# Design review: a minibinder against HlyU

The target is the bacterial transcriptional activator HlyU.

Target sequence: MSFLKRLFGGGGGGEAAEPGNAAPAKQVEHKGFTISATPYKADGQYQTCGVVSKEVDGVVKEHKFIRADRFAGLDDAVDISIKKGIQLVDEQGERIFG

Starting binder sequence: ESDLETMKRMFRKMKKAKSEMIKSPSAKNLDKFYNLFYGLQDILEFMGLKINVEGLSDEEFERIMKRYKPSKSQVQFAKDVLKIVESQ

The predicted pose of the binder on its target:
């Protein structure tokens, strides 16, 4: 739900350096969380970036993350963004939302 | 702002976010801390350093940044993290 709001209200260009504003390149489900890969282009490479989200008591909660890994290929950035989101969920669980 | 000052600002904000998270746990405070902490750990790892950034003093962190000097892409990554954290 929140991604659709951002997509409709905030639409971004492909060259923009605005983390977490792009429509997700890939989504996976993990332990009841949605992990969305949103890598973005920076200095000719793709920056690892994503969103972990979950609906808790009727409210969608989100945590945006950026990690330092950069890749020439979009597919690699997508894969690592998902892996980092999975790791974050495994380490922190719902604590990432406070 | 110089690259060194960017890195120092990121480090100081991480320490402040940790303190705020301990005093007043909230989604916002946790989001700030996790992005700053994991971001700094990633940068240290790329420098070839196995150091827990939480254990460093301001002086130790500055000394590391002066000696090992982050790349331009690492400084830009730090700026991107700061942009997200400071927009919350």
């Amino acid at each position: 739900m929140s991604f659709l709001k951002r997509l409709f209200g905030g639409g971004g260009g492909g060259e923009a350096a605005e983390p977490g504003n792009a429509a997700p390149a890939k989504q996976v489900e993990h332990k009841g969380f949605t992990i969305s890969a949103t890598p973005y282009k920076a200095d000719g490479q793709y920056q690892t970036c994503g969103v972990v989200s979950k609906e808790v008591d009727g409210v969608v909660k989100e945590h945006k993350f950026i990690r330092a890994d950069r890749f020439a290929g979009l597919d690699d950035a997508v894969d690592i963004s998902i892996k980092k989101g999975i790791q974050l969920v495994d380490e922190q669980g719902e604590r990432i939302f406070g | 702002e110089s690259d060194l000052e960017t890195m120092k600002r990121m480090f100081r904000k991480m320490k402040k976010a940790k303190s705020e998270m301990i005093k007043s746990p909230s989604a916002k405070n946790l989001d700030k801390f996790y992005n700053l902490f994991y971001g700094l750990q990633d940068i240290l790892e790329f420098m070839g350093l196995k150091i827990n950034v939480e254990g460093l003093s301001d002086e130790e962190f500055e000394r590391i940044m002066k000696r090992y000097k982050p790349s331009k892409s690492q400084v830009q990554f730090a700026k991107d993290v700061l942009k997200i954290v400071e927009s919350q």

All structures and binding outcomes here are computed predictions, and none has been measured in an experiment.

1. The binder edit D42G, in helix 2, is predicted to be tolerated, scoring about level with the starting design, which remains the reference. D42 lies against target R67 and A68, forming a salt bridge with the arginine and a hydrogen bond to the alanine backbone. Glycine gives all of this up. Meanwhile, binder Y34 gains packing against target H63 and binder N35 a hydrogen bond to target R67, which may offset the loss.

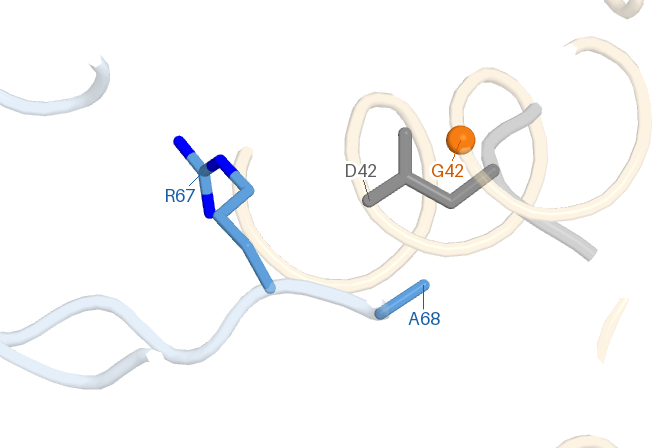
Binder edit D42G, with the old residue in gray, the new one in orange and target R67 and A68 in blue. Dashes in these pictures mark polar contacts in a single prediction; the text follows the consensus of the predictions, so the two can differ.

2. Q76Y, in binder helix 4, leaves the modelled interaction essentially unchanged and is not carried forward. Glutamine and tyrosine both only graze target D43 and R70, so the aromatic ring seems to find little extra surface to bury.

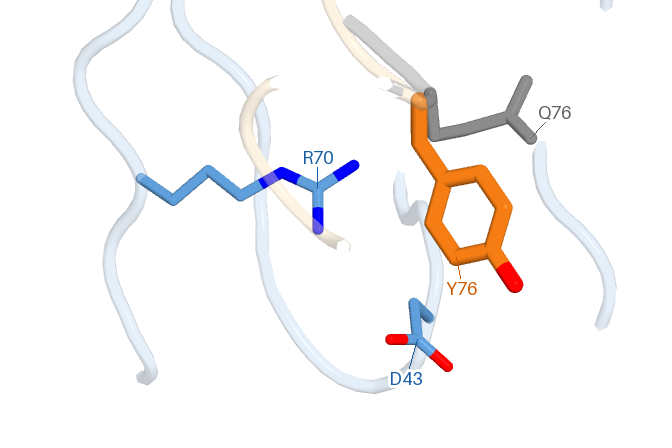
Binder edit Q76Y beside target D43 and R70.

3. With Y34I and N35E together in helix 2, the modelled interface deteriorates sharply. In the reference, binder Y34 rests on target Q92 and I96 and hydrogen-bonds to Q92, while binder N35 bonds to the backbone of target K64 and I66. The variant cannot be placed reliably on the target. Isoleucine lacks the ring and hydroxyl, and glutamate cannot donate hydrogen bonds as an amide does, so either edit could be responsible.

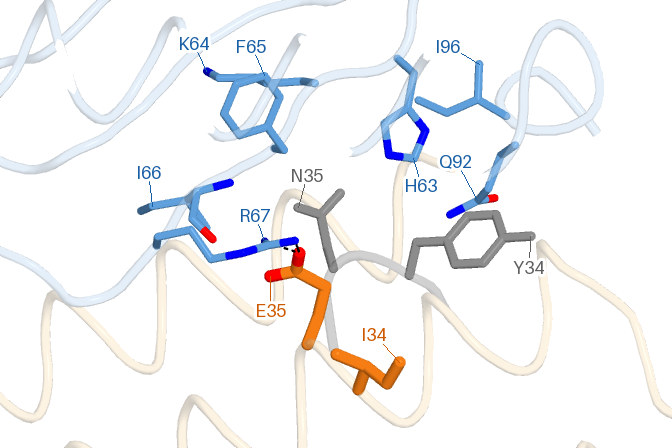
Binder edits Y34I and N35E, with target H63 to R67, Q92 and I96.

4. Y38F, also in helix 2, scores below the reference. Binder Y38 lies against target R67 and L88 and makes a hydrogen bond to target E91. The variant's placement is uncertain, so its contacts cannot be read. Because phenylalanine differs only in lacking the hydroxyl, that polar group probably matters here.

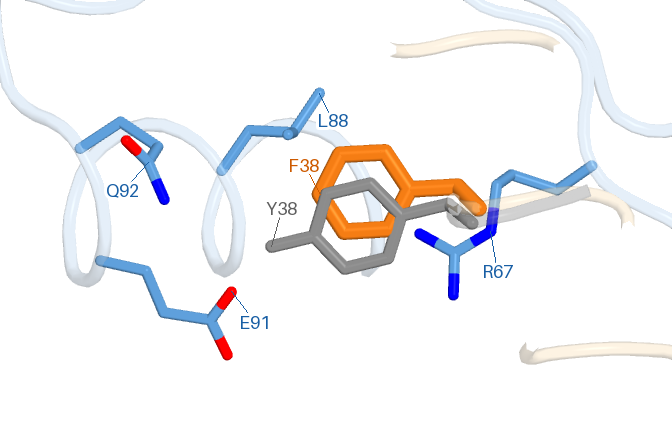
Binder edit Y38F among target R67, L88, E91 and Q92.

5. L30E, early in helix 2, is predicted to be severely damaging. Binder L30 touches G98, the last residue of the target chain, and with glutamate in its place no dependable binding arrangement emerges. A plausible reason is the cost of partly burying a charge where a nonpolar side chain sits in the reference.

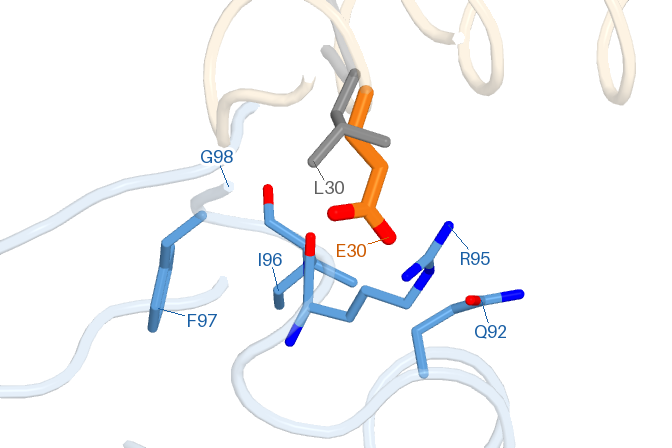
Binder edit L30E, overlaid on the reference pose, with target Q92 and R95 to G98.

6. The modelled interface improves greatly with D31T in helix 2 and Q76K in helix 4, and this variant becomes the reference. Binder D31 packs against target H63 and hydrogen-bonds to it, whereas T31 only brushes target E62, H63, K64 and I96, and binder Y34 now meets H63. Binder K76 sits near the like charge of target R70, which hardly explains a gain. Removing an acid near target E62 may help, but neither edit can be credited alone.

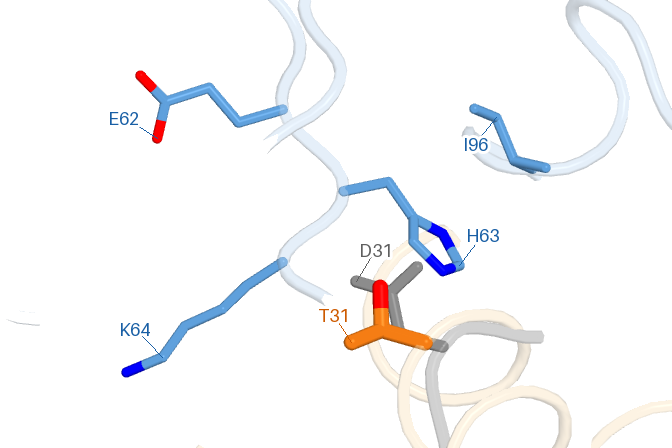
Binder edit D31T with target E62, H63, K64 and I96.

7. Combining M21L in helix 1 with F46Q in helix 2 makes the modelled interaction weaker. Binder position 21 has no consistent contact in either form. Binder F46 covers target A68 and D69, while Q46 hydrogen-bonds to D69. The binder also shifts on the target: its D42 trades a salt bridge with target R67 for one with target K84, and its A27 loses packing and a backbone hydrogen bond with target F97.

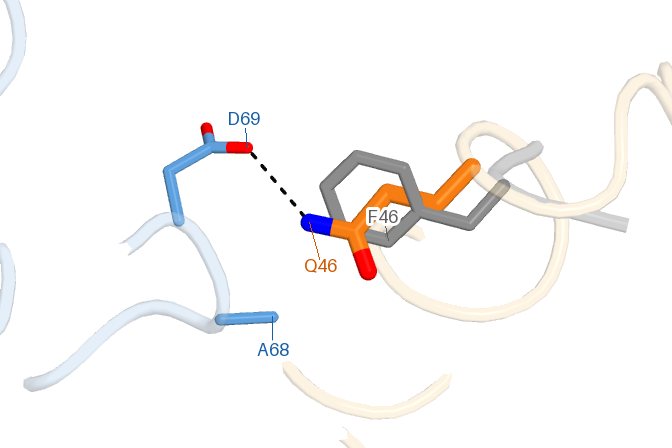
Binder edit F46Q next to target A68 and D69.

8. F46Q on its own is predicted to be advantageous and joins the reference. The glutamine again hydrogen-bonds to target D69, and an amide is plausibly a better neighbor for that carboxylate than a phenyl ring. Binder A27 still loses target F97, but binder D80 and I84 gain packing against target L4, and binder K83 against target M1. The comparison points to M21L as the liability in trial 7, perhaps through altered packing within the binder.

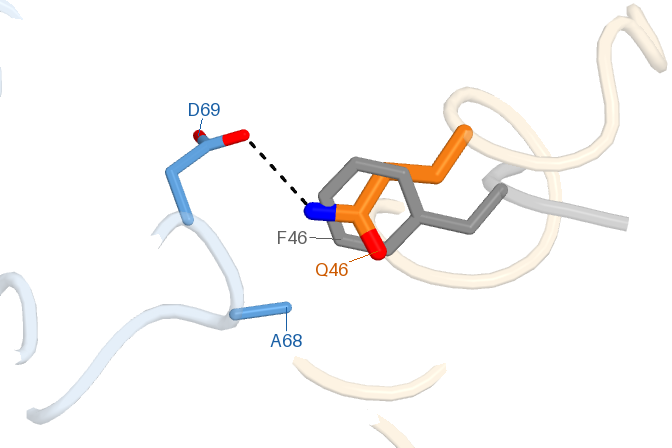
Binder edit F46Q, with target A68 and D69 drawn.

9. F77I, in helix 4, scores far below the reference. The ring of binder F77 spans target I66, R67 and A68, where a strand runs into a loop. The isoleucine variant has no trustworthy position on the target. Hydrophobicity alone appears insufficient, as a shorter, branched side chain cannot offer the same broad, flat face.

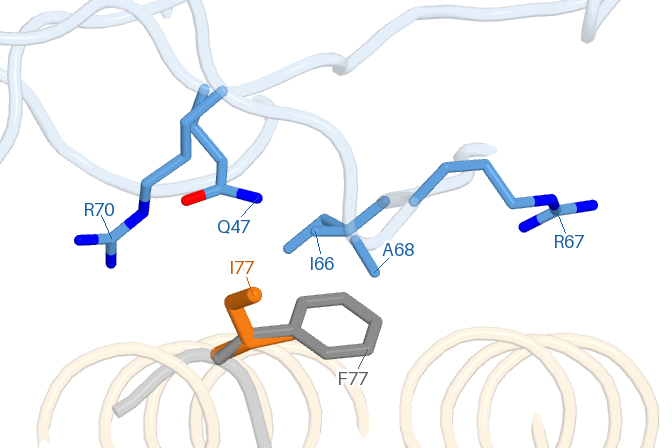
Binder edit F77I facing target Q47, I66, R67, A68 and R70.

10. The pair N35F and D80E, in helices 2 and 4, is predicted to be highly damaging. Binder F35 lies along target K64, F65 and I66 but cannot make the backbone hydrogen bonds of N35. Binder E80 keeps the bond to target Y40 while losing target L4, and other packing against target M1, L4 and I96 also goes. Covering backbone polar groups without pairing them is a likely cost, although the two edits are not separated.

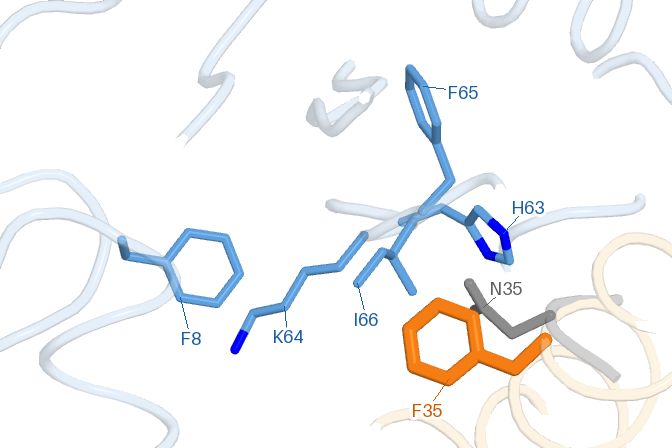
Binder edit N35F alongside target F8 and H63 to I66.

11. With Y34L in helix 2, the modelled interaction gets weaker. Leucine still reaches target H63 and Q92 but lacks the tyrosine's hydrogen bond to Q92 and its contact with target I96. Nearby, binder T31 gains a hydrogen bond and packing with H63, while binder L30 loses target G98. Nonpolar contact seems to replace only part of what tyrosine supplies.

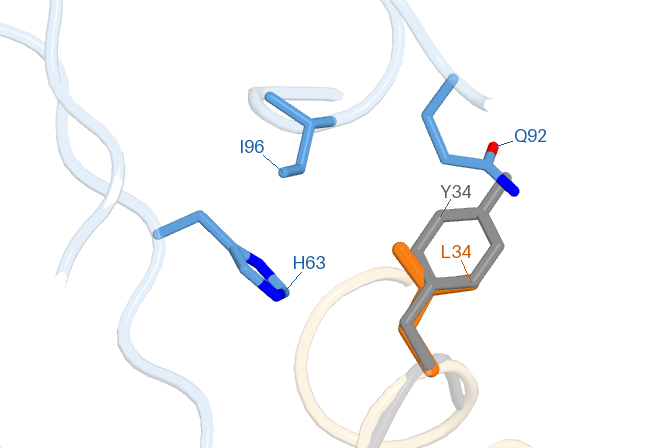
Binder edit Y34L among target H63, Q92 and I96.

12. F77E and I84L, both in helix 4, cause the modelled interface to deteriorate badly. In the reference, binder F77 covers target I66 to A68, and binder I84 touches target L4 and F8. The variant's pose is too uncertain to assign contacts. A carboxylate is probably a poor substitute for the ring, though the change of shape at binder position 84 may contribute.

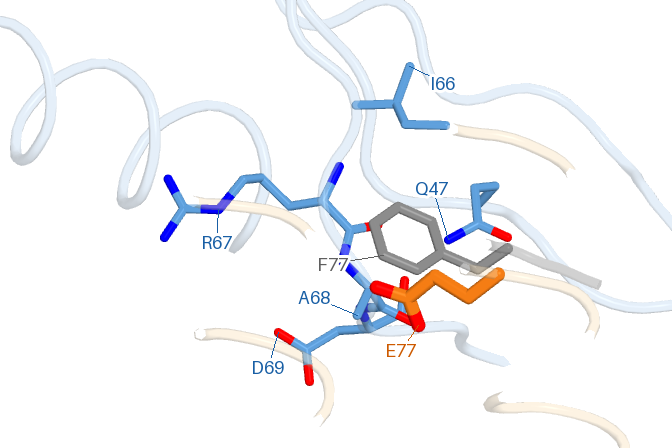
Binder edit F77E, superimposed on the reference pose, with target Q47 and I66 to D69.

13. A variant carrying I43V in helix 2 and F77T in helix 4 scores far below the reference. Neither residue at binder position 43 holds a lasting contact. Binder T77 finds a hydrogen bond to target Q47 and keeps target A68, but no longer reaches I66 or R67. Packing elsewhere against target M1, L4 and I96 also thins. The new bond apparently cannot replace the ring, although an indirect effect of I43V is possible.

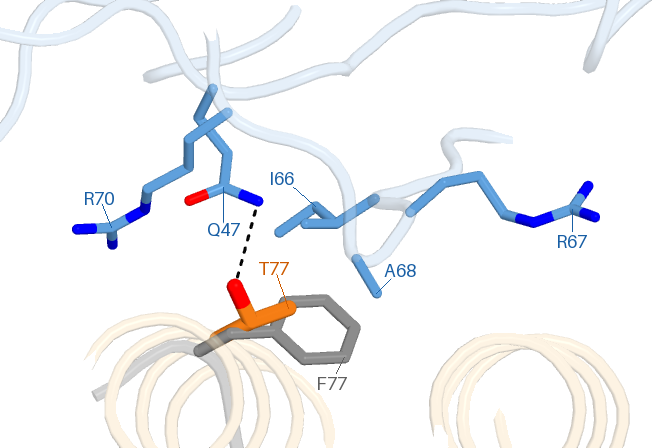
Binder edit F77T with target Q47, I66, R67, A68 and R70.

14. The modelled interaction gets much weaker with K76Y and F77L in helix 4. In the current reference, binder K76 forms a salt bridge with target D43, and tyrosine retains only the packing there. Binder L77 touches target I66 and A68 but misses R67, and the same helix loses contacts with target M1, L4 and F8. Either edit could matter, but the result fits the other replacements of F77.

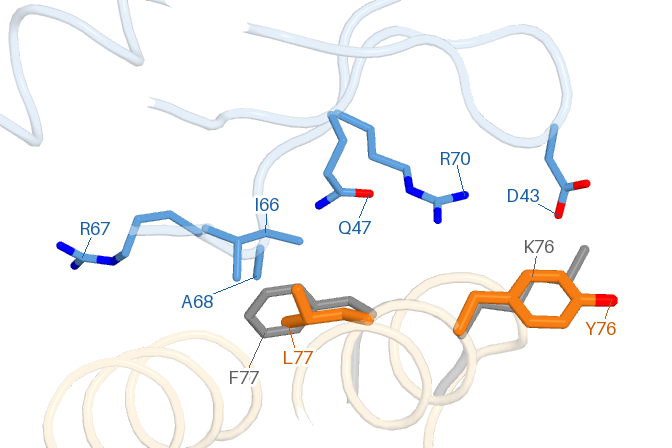
Binder edits K76Y and F77L near target D43, Q47, I66 to A68 and R70.

15. F77D with K83I, again in helix 4, is predicted to be very damaging. The edits replace the binder's ring against target I66 to A68 and its lysine against target M1, and no reliable complex results. Short, charged aspartate seems ill suited to the ring's place, though its effect cannot be separated from that of K83I.

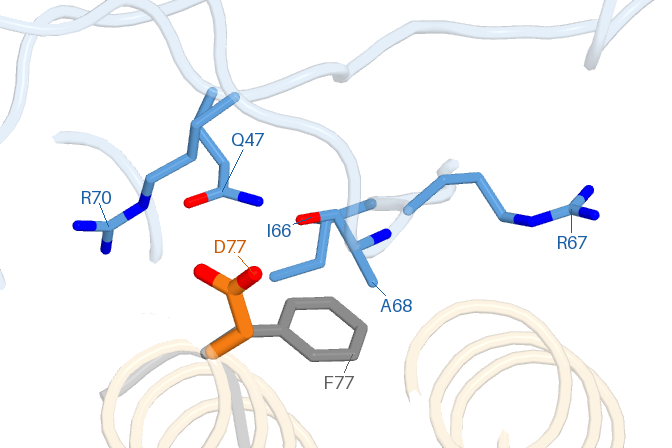
Binder edit F77D, laid over the reference pose, with target Q47, I66 to A68 and R70.

16. Y34H in helix 2 scores below the reference. Like leucine, histidine keeps packing against target H63 and Q92 but has neither the bond to Q92 nor the contact with target I96. Binder A27 regains target F97, while binder Y38 loses its own bond to Q92 and binder K83 leaves target M1. A smaller polar ring seems to lack the reach of tyrosine and its hydroxyl.

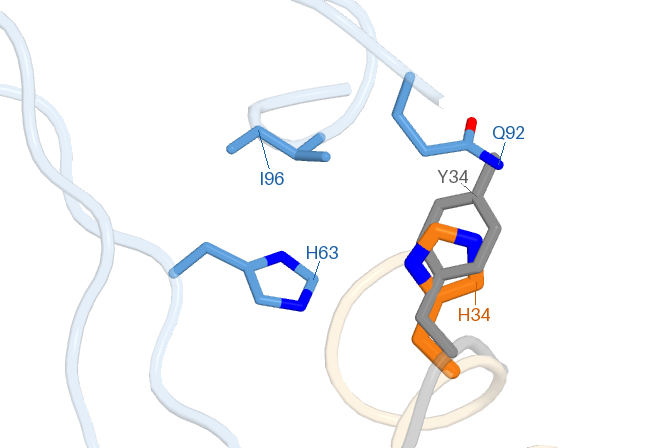
Binder edit Y34H beside target H63, Q92 and I96.

17. With T31Q in helix 2, the modelled interaction gets stronger, and the variant becomes the reference. Binder T31 leans on target F8, whereas the longer glutamine lies against target K64 and hydrogen-bonds to its backbone. Binder A27 picks up target F97, and binder Y34 loses target I96. The gain plausibly comes from a further amide pairing with the strand that binder N35 already holds.

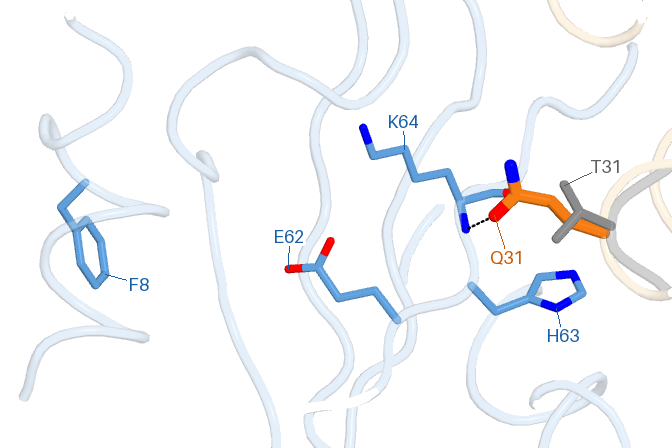
Binder edit T31Q with target F8, E62, H63 and K64.

18. S19K in helix 1 and D80Q in helix 4 are predicted to be tolerated, with no clear change, so the reference stands. Binder position 19 makes no regular contact either way. Binder Q80 preserves the hydrogen bond to target Y40 and adds one to target R70, while binder K76 recovers a salt bridge with target D43. The contacts do not explain why these additions bring no benefit.

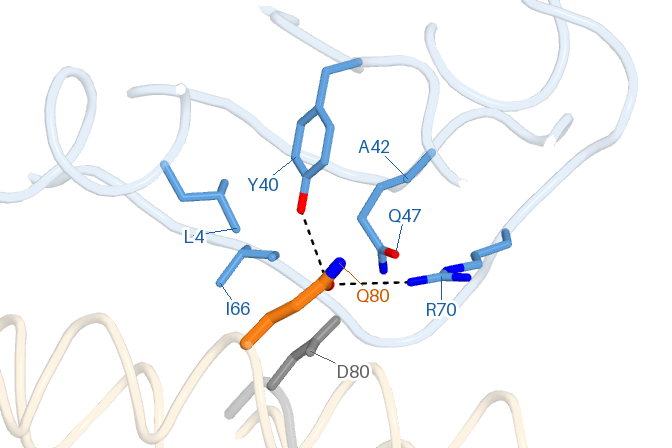
Binder edit D80Q with target residues including L4, Y40, I66 and R70.

19. The modelled interface deteriorates steeply with Y38Q in helix 2. Binder Y38 packs against target R67 and L88 and bonds to target E91 and Q92, and glutamine retains only the R67 contact. Binder L30 also loses target G98. Together with Y38F, this suggests that both the ring and the hydroxyl count.

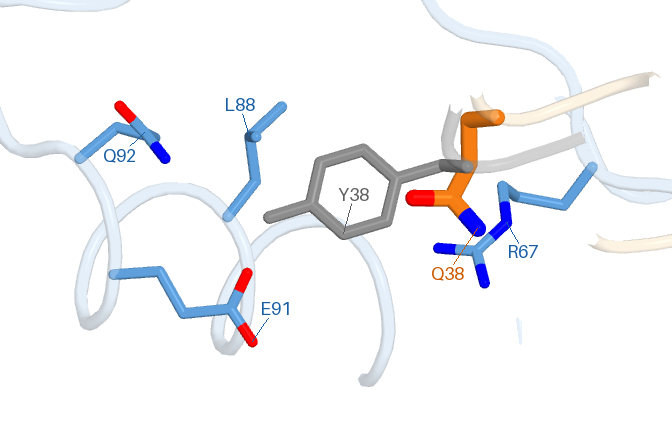
Binder edit Y38Q among target R67, L88, E91 and Q92.

The best design overall is the reference set in trial 17. It differs from the start by D31Q, F46Q and Q76K, scores far above it, and has a confidently predicted interface.

Final binder sequence: ESDLETMKRMFRKMKKAKSEMIKSPSAKNLQKFYNLFYGLQDILEQMGLKINVEGLSDEEFERIMKRYKPSKSQVKFAKDVLKIVESQ

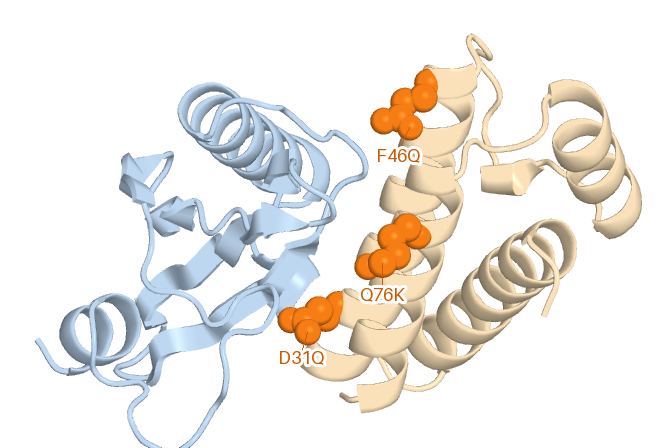
The whole final complex, with the target in pale blue, the binder in pale orange and the side chains that differ from the start as orange spheres.

The predictions favor a binder that presents helices 2 and 4 to the target's H63 to R70 stretch and its L88 to G98 end. Aromatic residues appear to carry the interface: binder F77 across target I66 to A68, binder Y38 reaching target E91 and Q92, and binder Y34 bonding to Q92. Every variant lacking F77 scores far lower, whether the replacement is aliphatic, polar or acidic, although only isoleucine is tested alone. Neither tyrosine is matched by any substitute tried. Binder position 30 favors nonpolar leucine over an acid.

Around these anchors, the predictions favor neutral amides: binder Q31 and N35 against the target's strand backbone, and binder Q46 against target D69. The case for N35 rests on paired edits, as does that for binder K76. Binder position 42 tolerates glycine, and position 80 tolerates glutamine alongside S19K, so a salt bridge or extra hydrogen bond need not signal a better design. The changes to avoid are removing the anchor rings or their hydroxyls, putting an acid at binder position 30 or 77, and probably placing an acid or bulky ring at 35 or leucine at 21.